User: How does a small helical binder grip a site where greasy side chains lie among lysines and carboxylates, which are costly to bury without partners? The target is a CZB domain-containing protein from Gammaproteobacteria.

Target: MQDVISISAATSFLNTVKLDHAVWKNNIYKQMEERDFSTSVNTHKECRLGQWYFKGEGSNRFSHLPSFKCIDEPHSLVHSSGSEALKAGLGGDYKEMLKCIDMMESASESVIDNLDSLLEEYRQKTKQLLIKNRSYFGVVFYLFYT

Starting minibinder: SREKRERLIEELDAVKDFNKRAYSLLSKIMDNDPSLEEIADEIMEVIRKQNQPLFEQFKEKLKKL

The two are predicted to dock like this:
């Protein structure tokens, strides 16, 4: 029962994280379009996903799952590539700026793929735990009452 | 619920806003330097592939509310 509630909350949060990526990337594009290269952007540890990943319930609930471990590197790359795109734009180097944006978007795709895999891994492990608990209680009932 | 529906609508709007802004920036860069068209097109393709499934995913969730 707790795991089912946690799955629903985890699903809602992970989908919100996908939107957080869209909002963060939208701000990068906005800053480049407006030539606003002086405003700081969040590092990957400062954003909502980063807080969840390093200090929050993500680490506590998911740190043992393979896809969780795979999130950090591409997530860091999204933020560093976005920051480098702004630096390239400041220097007027549009070719380098687009190269950085390409890296950012590819890394973002990897983050999203790992988040989707993480949720599926969590669902499968929760499903297996519920099946195992049902079988265990059935064996105990049979042995104790028959 | 009304709150969950309003949140999903906000989520769909955020994806649409991102698409519009990204395409606007890339188009302006290509207008300024047409030699960058190939890399800009590649980026647009990655964005399209990334966002189409997100949009469909949120639409399906909205139908269930």
């Amino acid at each position: 029962m707790q795991d089912v509630i946690s799955i629903s909350a985890a699903t809602s949060f992970l989908n919100t994280v996908k939107l957080d990526h869209a909002v963060w990337k939208n701000n990068i594009y906005k800053q480049m379009e407006e030539r606003d290269f002086s405003t700081s952007v969040n590092t990957h540890k400062e954003c909502r996903l980063g807080q969840w990943y390093f200090k929050g319930e993500g680490s506590n609930r998911f740190s043992h799952l393979p896809s969780f471990k795979c999130i950090d590197e591409p997530h860091s790359l999204v933020h560093s590539s976005g920051s480098e795109a702004l630096k390239a734009g400041l220097g007027g180097d549009y070719k380098e700026m687009l190269k950085c944006i390409d890296m950012m978007e590819s890394a973002s795709e990897s983050v999203i793929d790992n988040l989707d895999s993480l949720l599926e891994e969590y669902r499968q492990k929760t499903k297996q735990l519920l099946i195992k608990n049902r079988s265990y209680f059935g064996v105990v009932f049979y042995l104790f009452y028959t | 619920s009304r709150e969950k529906r309003e949140r999903l609508i906000e989520e769909l709007d955020a994806v649409k806003d991102f698409n519009k802004r990204a395409y606007s920036l890339l188009s302006k860069i290509m207008d300024n330097d047409p030699s960058l068209e190939e890399i800009a097109d590649e980026i647009m393709e990655v964005i399209r592939k990334q966002n189409q499934p997100l949009f469909e995913q949120f639409k399906e969730k909205l139908k269930k509310l």

Reply: It generally has to cover nonpolar surface while leaving charges paired or solvated. The starting design has no reliable modelled placement on the target. Every structure and binding effect discussed here is inferred by computation, not measured.

User: What happens with binder alanine 22 to glycine and isoleucine 39 to arginine?

Reply: The mutant ranks lower than the starting design. Glycine can loosen the first helix, and arginine adds charge to the second, but neither design docks convincingly, so the cause is uncertain.

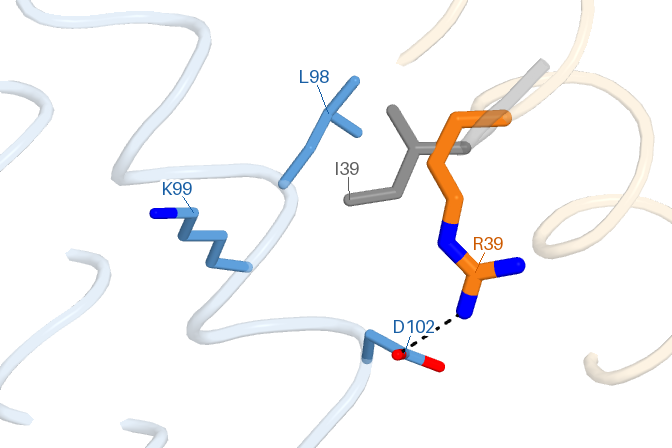
Isoleucine 39 to arginine near target Leu98, Lys99 and Asp102, with the old side chain gray, the new one orange and target residues blue. These views use one predicted model apiece and draw its polar contacts as dashes; the text goes by what most predictions agree on, which may be fewer bonds.

User: And phenylalanine 18 to lysine, glutamate 42 to lysine and glutamine 50 to asparagine?

Reply: Predicted binding is reduced. The binder trades an aromatic ring and an acid for positive charges, and its placement stays unresolved.

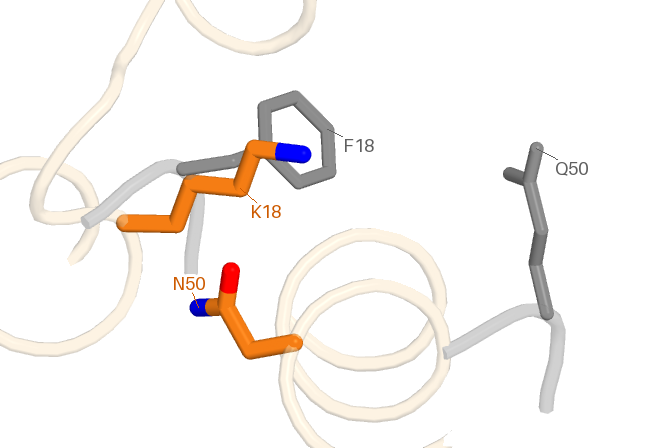
Phenylalanine 18 to lysine and glutamine 50 to asparagine, with the old binder overlaid on the new pose.

User: Leucine 25 to asparagine, isoleucine 39 to methionine and glutamine 50 to glutamate?

Reply: This scores below the start. Asparagine is more polar than leucine and less suited to a helix, though no dependable contacts tie the result to it.

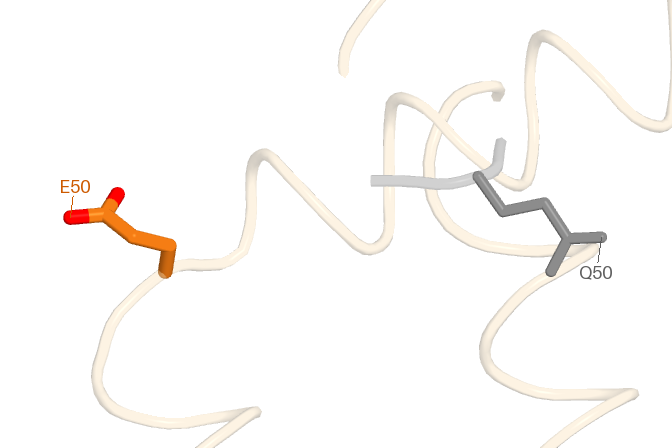
Glutamine 50 to glutamate, with the old binder overlaid on the new pose.

User: Phenylalanine 18 to tyrosine, isoleucine 39 to phenylalanine and glutamate 42 to leucine?

Reply: These are predicted to destabilize the complex. The added hydrophobic bulk yields no definite binding arrangement.

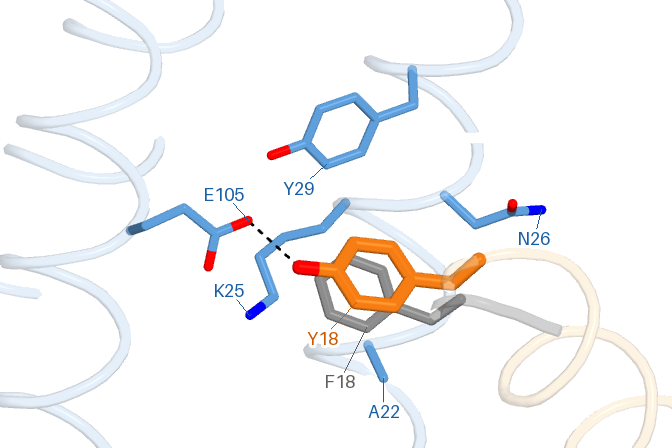
Phenylalanine 18 to tyrosine near target Lys25, Asn26 and Tyr29.

User: Isoleucine 29 to histidine with isoleucine 43 to phenylalanine?

Reply: The mutant ranks lower. Rings replace branched side chains on both helices, and docking remains ambiguous.

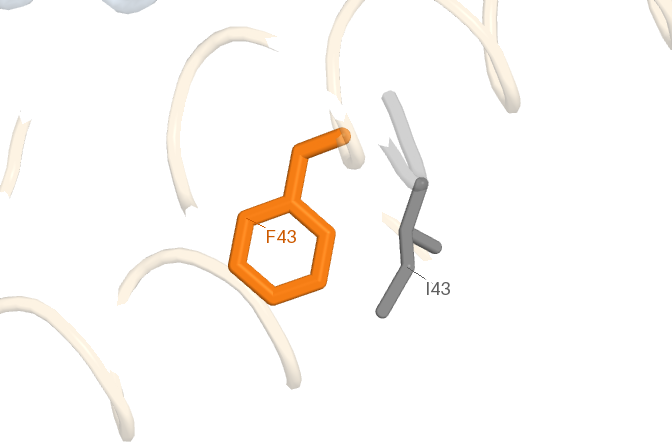
Isoleucine 43 to phenylalanine, with the old binder overlaid on the new pose.

User: Phenylalanine 18 to glutamate, alanine 22 to valine and leucine 54 to phenylalanine?

Reply: Predicted binding is reduced, with no trustworthy interface to explain why.

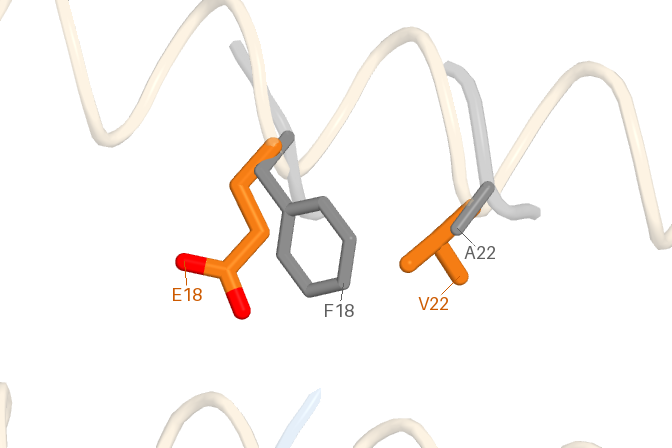
Phenylalanine 18 to glutamate and alanine 22 to valine, with the old binder overlaid on the new pose.

User: Glutamate 11 to proline, alanine 14 to valine and isoleucine 43 to phenylalanine?

Reply: It scores below the start. Proline may disrupt the first helix, although the pose is too uncertain to assign blame.

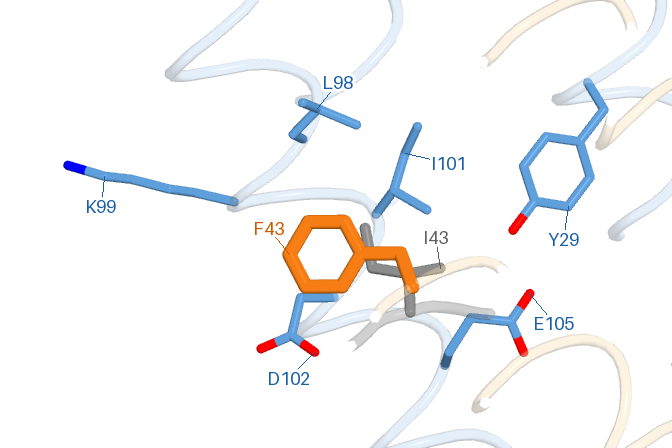
Isoleucine 43 to phenylalanine near target Leu98, Ile101 and Asp102.

User: Leucine 25 to lysine with isoleucine 39 to histidine?

Reply: The pair is predicted to destabilize the complex. Two nonpolar side chains become polar, without the binder settling anywhere.

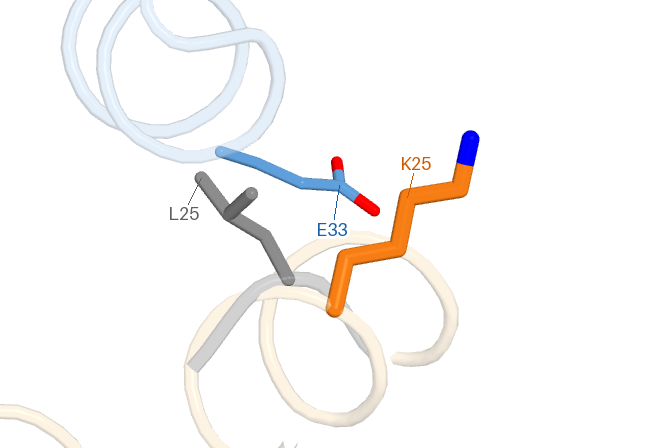
Leucine 25 to lysine near target Glu33, with the old binder overlaid on the new pose.

User: Arginine 21 to lysine, leucine 25 to valine and glutamine 50 to leucine?

Reply: Predicted binding is essentially unchanged, so the start remains the current lead. A defined pose does appear: binder Lys21 meets target Lys30, Val25 rests against target Tyr29, Met32 and Glu33, and Leu50 touches target Ser108, Glu109 and Ile112. That packing brings no clear advantage.

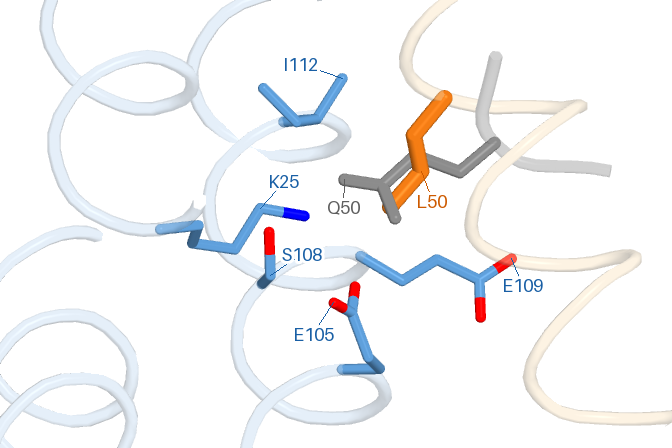
Glutamine 50 to leucine near target Ser108, Glu109 and Ile112.

User: Valine 46 to lysine with glutamine 50 to glutamate?

Reply: This scores far above the start and becomes the current lead. Binder Lys46 forms a salt bridge with target Asp102, hydrogen-bonds to Ser106 and lies along Glu105. Binder Glu50 pairs with target Lys25, hydrogen-bonds to Ser108 and touches Ile112, despite the like charge of Glu105 nearby. Complementary charges plausibly fix the second helix in place, though the two contributions cannot be separated.

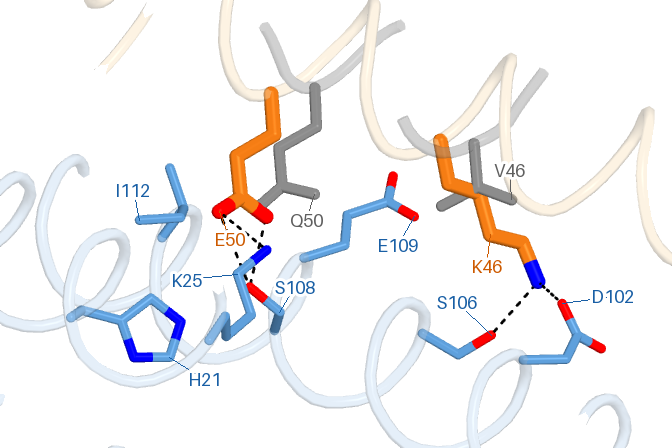
Valine 46 to lysine and glutamine 50 to glutamate near target Lys25, Asp102, Ser106 and Ser108.

User: From there, aspartate 17 to glutamate, arginine 21 to methionine and glutamate 42 to lysine?

Reply: The mutant ranks about level with the current lead and is set aside. Binder Lys42 turns repulsion from target Asp102 into a salt bridge. However, both other positions lose hydrogen bonds to target Asn26, and Met21 gives up arginine's contact with target Tyr29 and salt bridge with Glu33. Binder Ser24 and Lys28 engage that glutamate instead, so gains and losses may cancel.

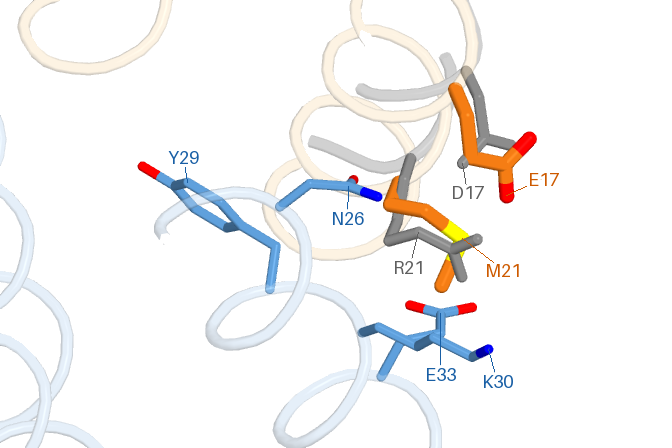
Arginine 21 to methionine and aspartate 17 to glutamate near target Asn26, Tyr29, Lys30 and Glu33.

User: Glutamate 11 to tryptophan, phenylalanine 18 to tyrosine and isoleucine 39 to glutamine?

Reply: Predicted binding is about unchanged, and the current lead stays. Binder Trp11 extends its contact from target Leu19 to Thr16, and Tyr18 adds hydrogen bonds to target Lys25, Glu105 and Asn26. Binder Gln39 keeps only target Leu98, losing Lys99 and Asp102. Extra hydrogen bonds may earn little because those groups must first shed water.

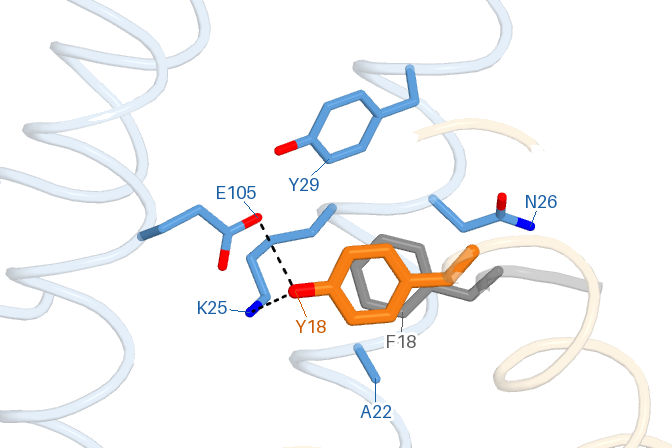
Phenylalanine 18 to tyrosine near target Lys25, Asn26, Tyr29 and Glu105.

User: Alanine 14 to phenylalanine, isoleucine 43 to threonine and glutamate 50 to valine?

Reply: The modelled interface improves, making this the current lead. Where alanine made no lasting contact, binder Phe14 covers target Val23, Asn26, Asn27 and Lys30. Binder Thr43 retains isoleucine's contacts with target Leu98 and Ile101. Binder Val50 sits against target Glu105 and Glu109, surrendering the salt bridge to Lys25 but removing a repulsion. The new aromatic coverage may outweigh the lost polar contacts.

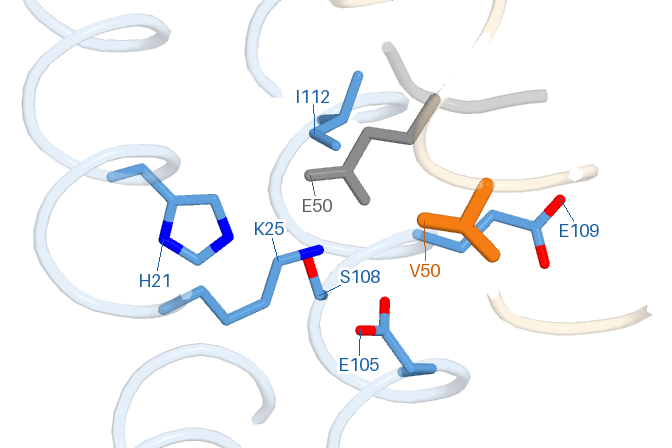
Glutamate 50 to valine near target Lys25, Glu105 and Glu109.

User: Phenylalanine 18 to alanine, alanine 22 to methionine and phenylalanine 58 to lysine?

Reply: This ranks higher and takes over as the current lead. Binder Ala18 keeps target Asn26 but releases Lys25 and Tyr29, while Met22 reaches Tyr29, which alanine did not hold. Binder Lys58 only grazes target Leu19, where phenylalanine covered Lys18, Leu19 and Ala22. Binder Phe14 now picks up target Leu19 and Ala22, and Arg21 regains a hydrogen bond to target Asn26. Redistributing bulk may let the first helix seat better.

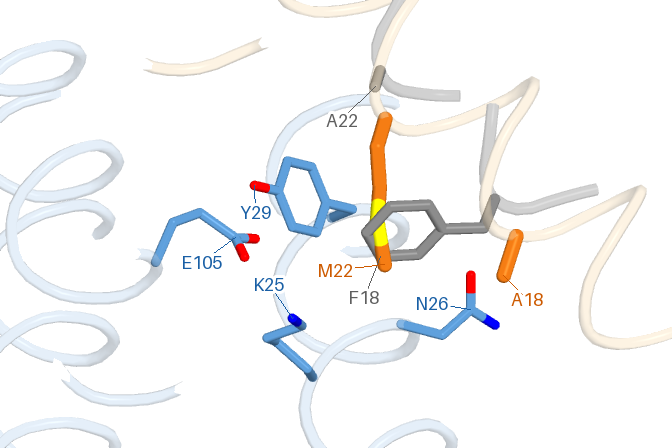
Phenylalanine 18 to alanine and alanine 22 to methionine near target Lys25, Asn26 and Tyr29.

User: Leucine 25 to valine, valine 50 to glutamate and asparagine 51 to alanine?

Reply: Predicted binding barely changes, so these are not kept. Binder Val25 holds target Tyr29 and Met32, as leucine did, and adds Glu33. Binder Glu50 restores the bridge to target Lys25 along with the repulsion from Glu105, perhaps an even trade. Position 51 has no persistent target contact either way.

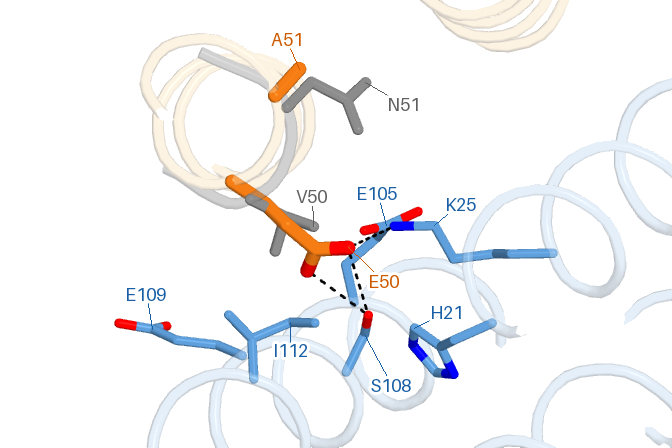
Valine 50 to glutamate and asparagine 51 to alanine, with target Lys25, Glu105 and Ser108.

User: Methionine 22 to isoleucine, leucine 25 to methionine and leucine 26 to phenylalanine?

Reply: The modelled interface deteriorates sharply, and the current lead stands. Binder Ile22 still touches target Tyr29, but Met25 loses it, keeping only Met32. Binder Phe26 presses on target Leu98, which leucine merely brushed. Binder Phe14 also loses target Leu19, and Ala18 loses target Asn26. The reshaped side chains may displace the helix, though these contacts hardly explain so large a drop.

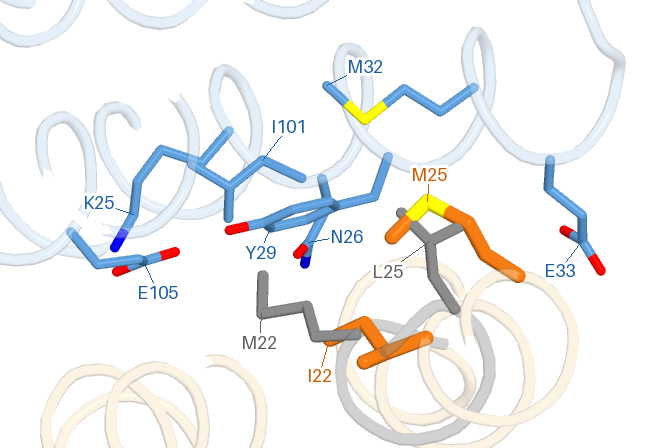
Leucine 25 to methionine and methionine 22 to isoleucine near target Tyr29, Met32 and Ile101.

User: Which design is best overall?

Reply: The one carrying Phe14, Ala18, Met22, Thr43, Lys46, Val50 and Lys58, which ranks far higher than the start and has a confidently predicted interface.

Final sequence: SREKRERLIEELDFVKDANKRMYSLLSKIMDNDPSLEEIADETMEKIRKVNQPLFEQKKEKLKKL

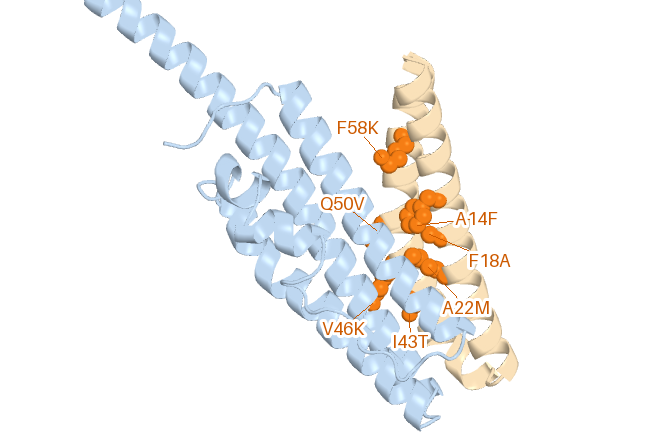
The final complex, with the target pale blue, the binder pale orange and substituted side chains as orange spheres.

User: What does this target want from a binder?

Reply: The predictions favor nonpolar coverage supported by paired charges. On the binder's first helix, that means aromatic Phe14 over target Leu19, Ala22 and Val23, small Ala18 alongside Met22 reaching target Tyr29, and leucine or valine at 25 against target Tyr29 and Met32. Binder Arg21 links target Asn26 and Glu33.

On the second helix, they favor Leu36 and Ile39 against target Leu98, compact Thr43 by target Ile101 and Asp102, and Lys46 engaging target Asp102 and Ser106. Position 50 accepts valine or glutamate.

They argue against combining Ile22, Met25 and Phe26, and against assuming that more bulk or more hydrogen bonds will help. Since the substitutions came in groups, these preferences apply to combinations more securely than to single residues.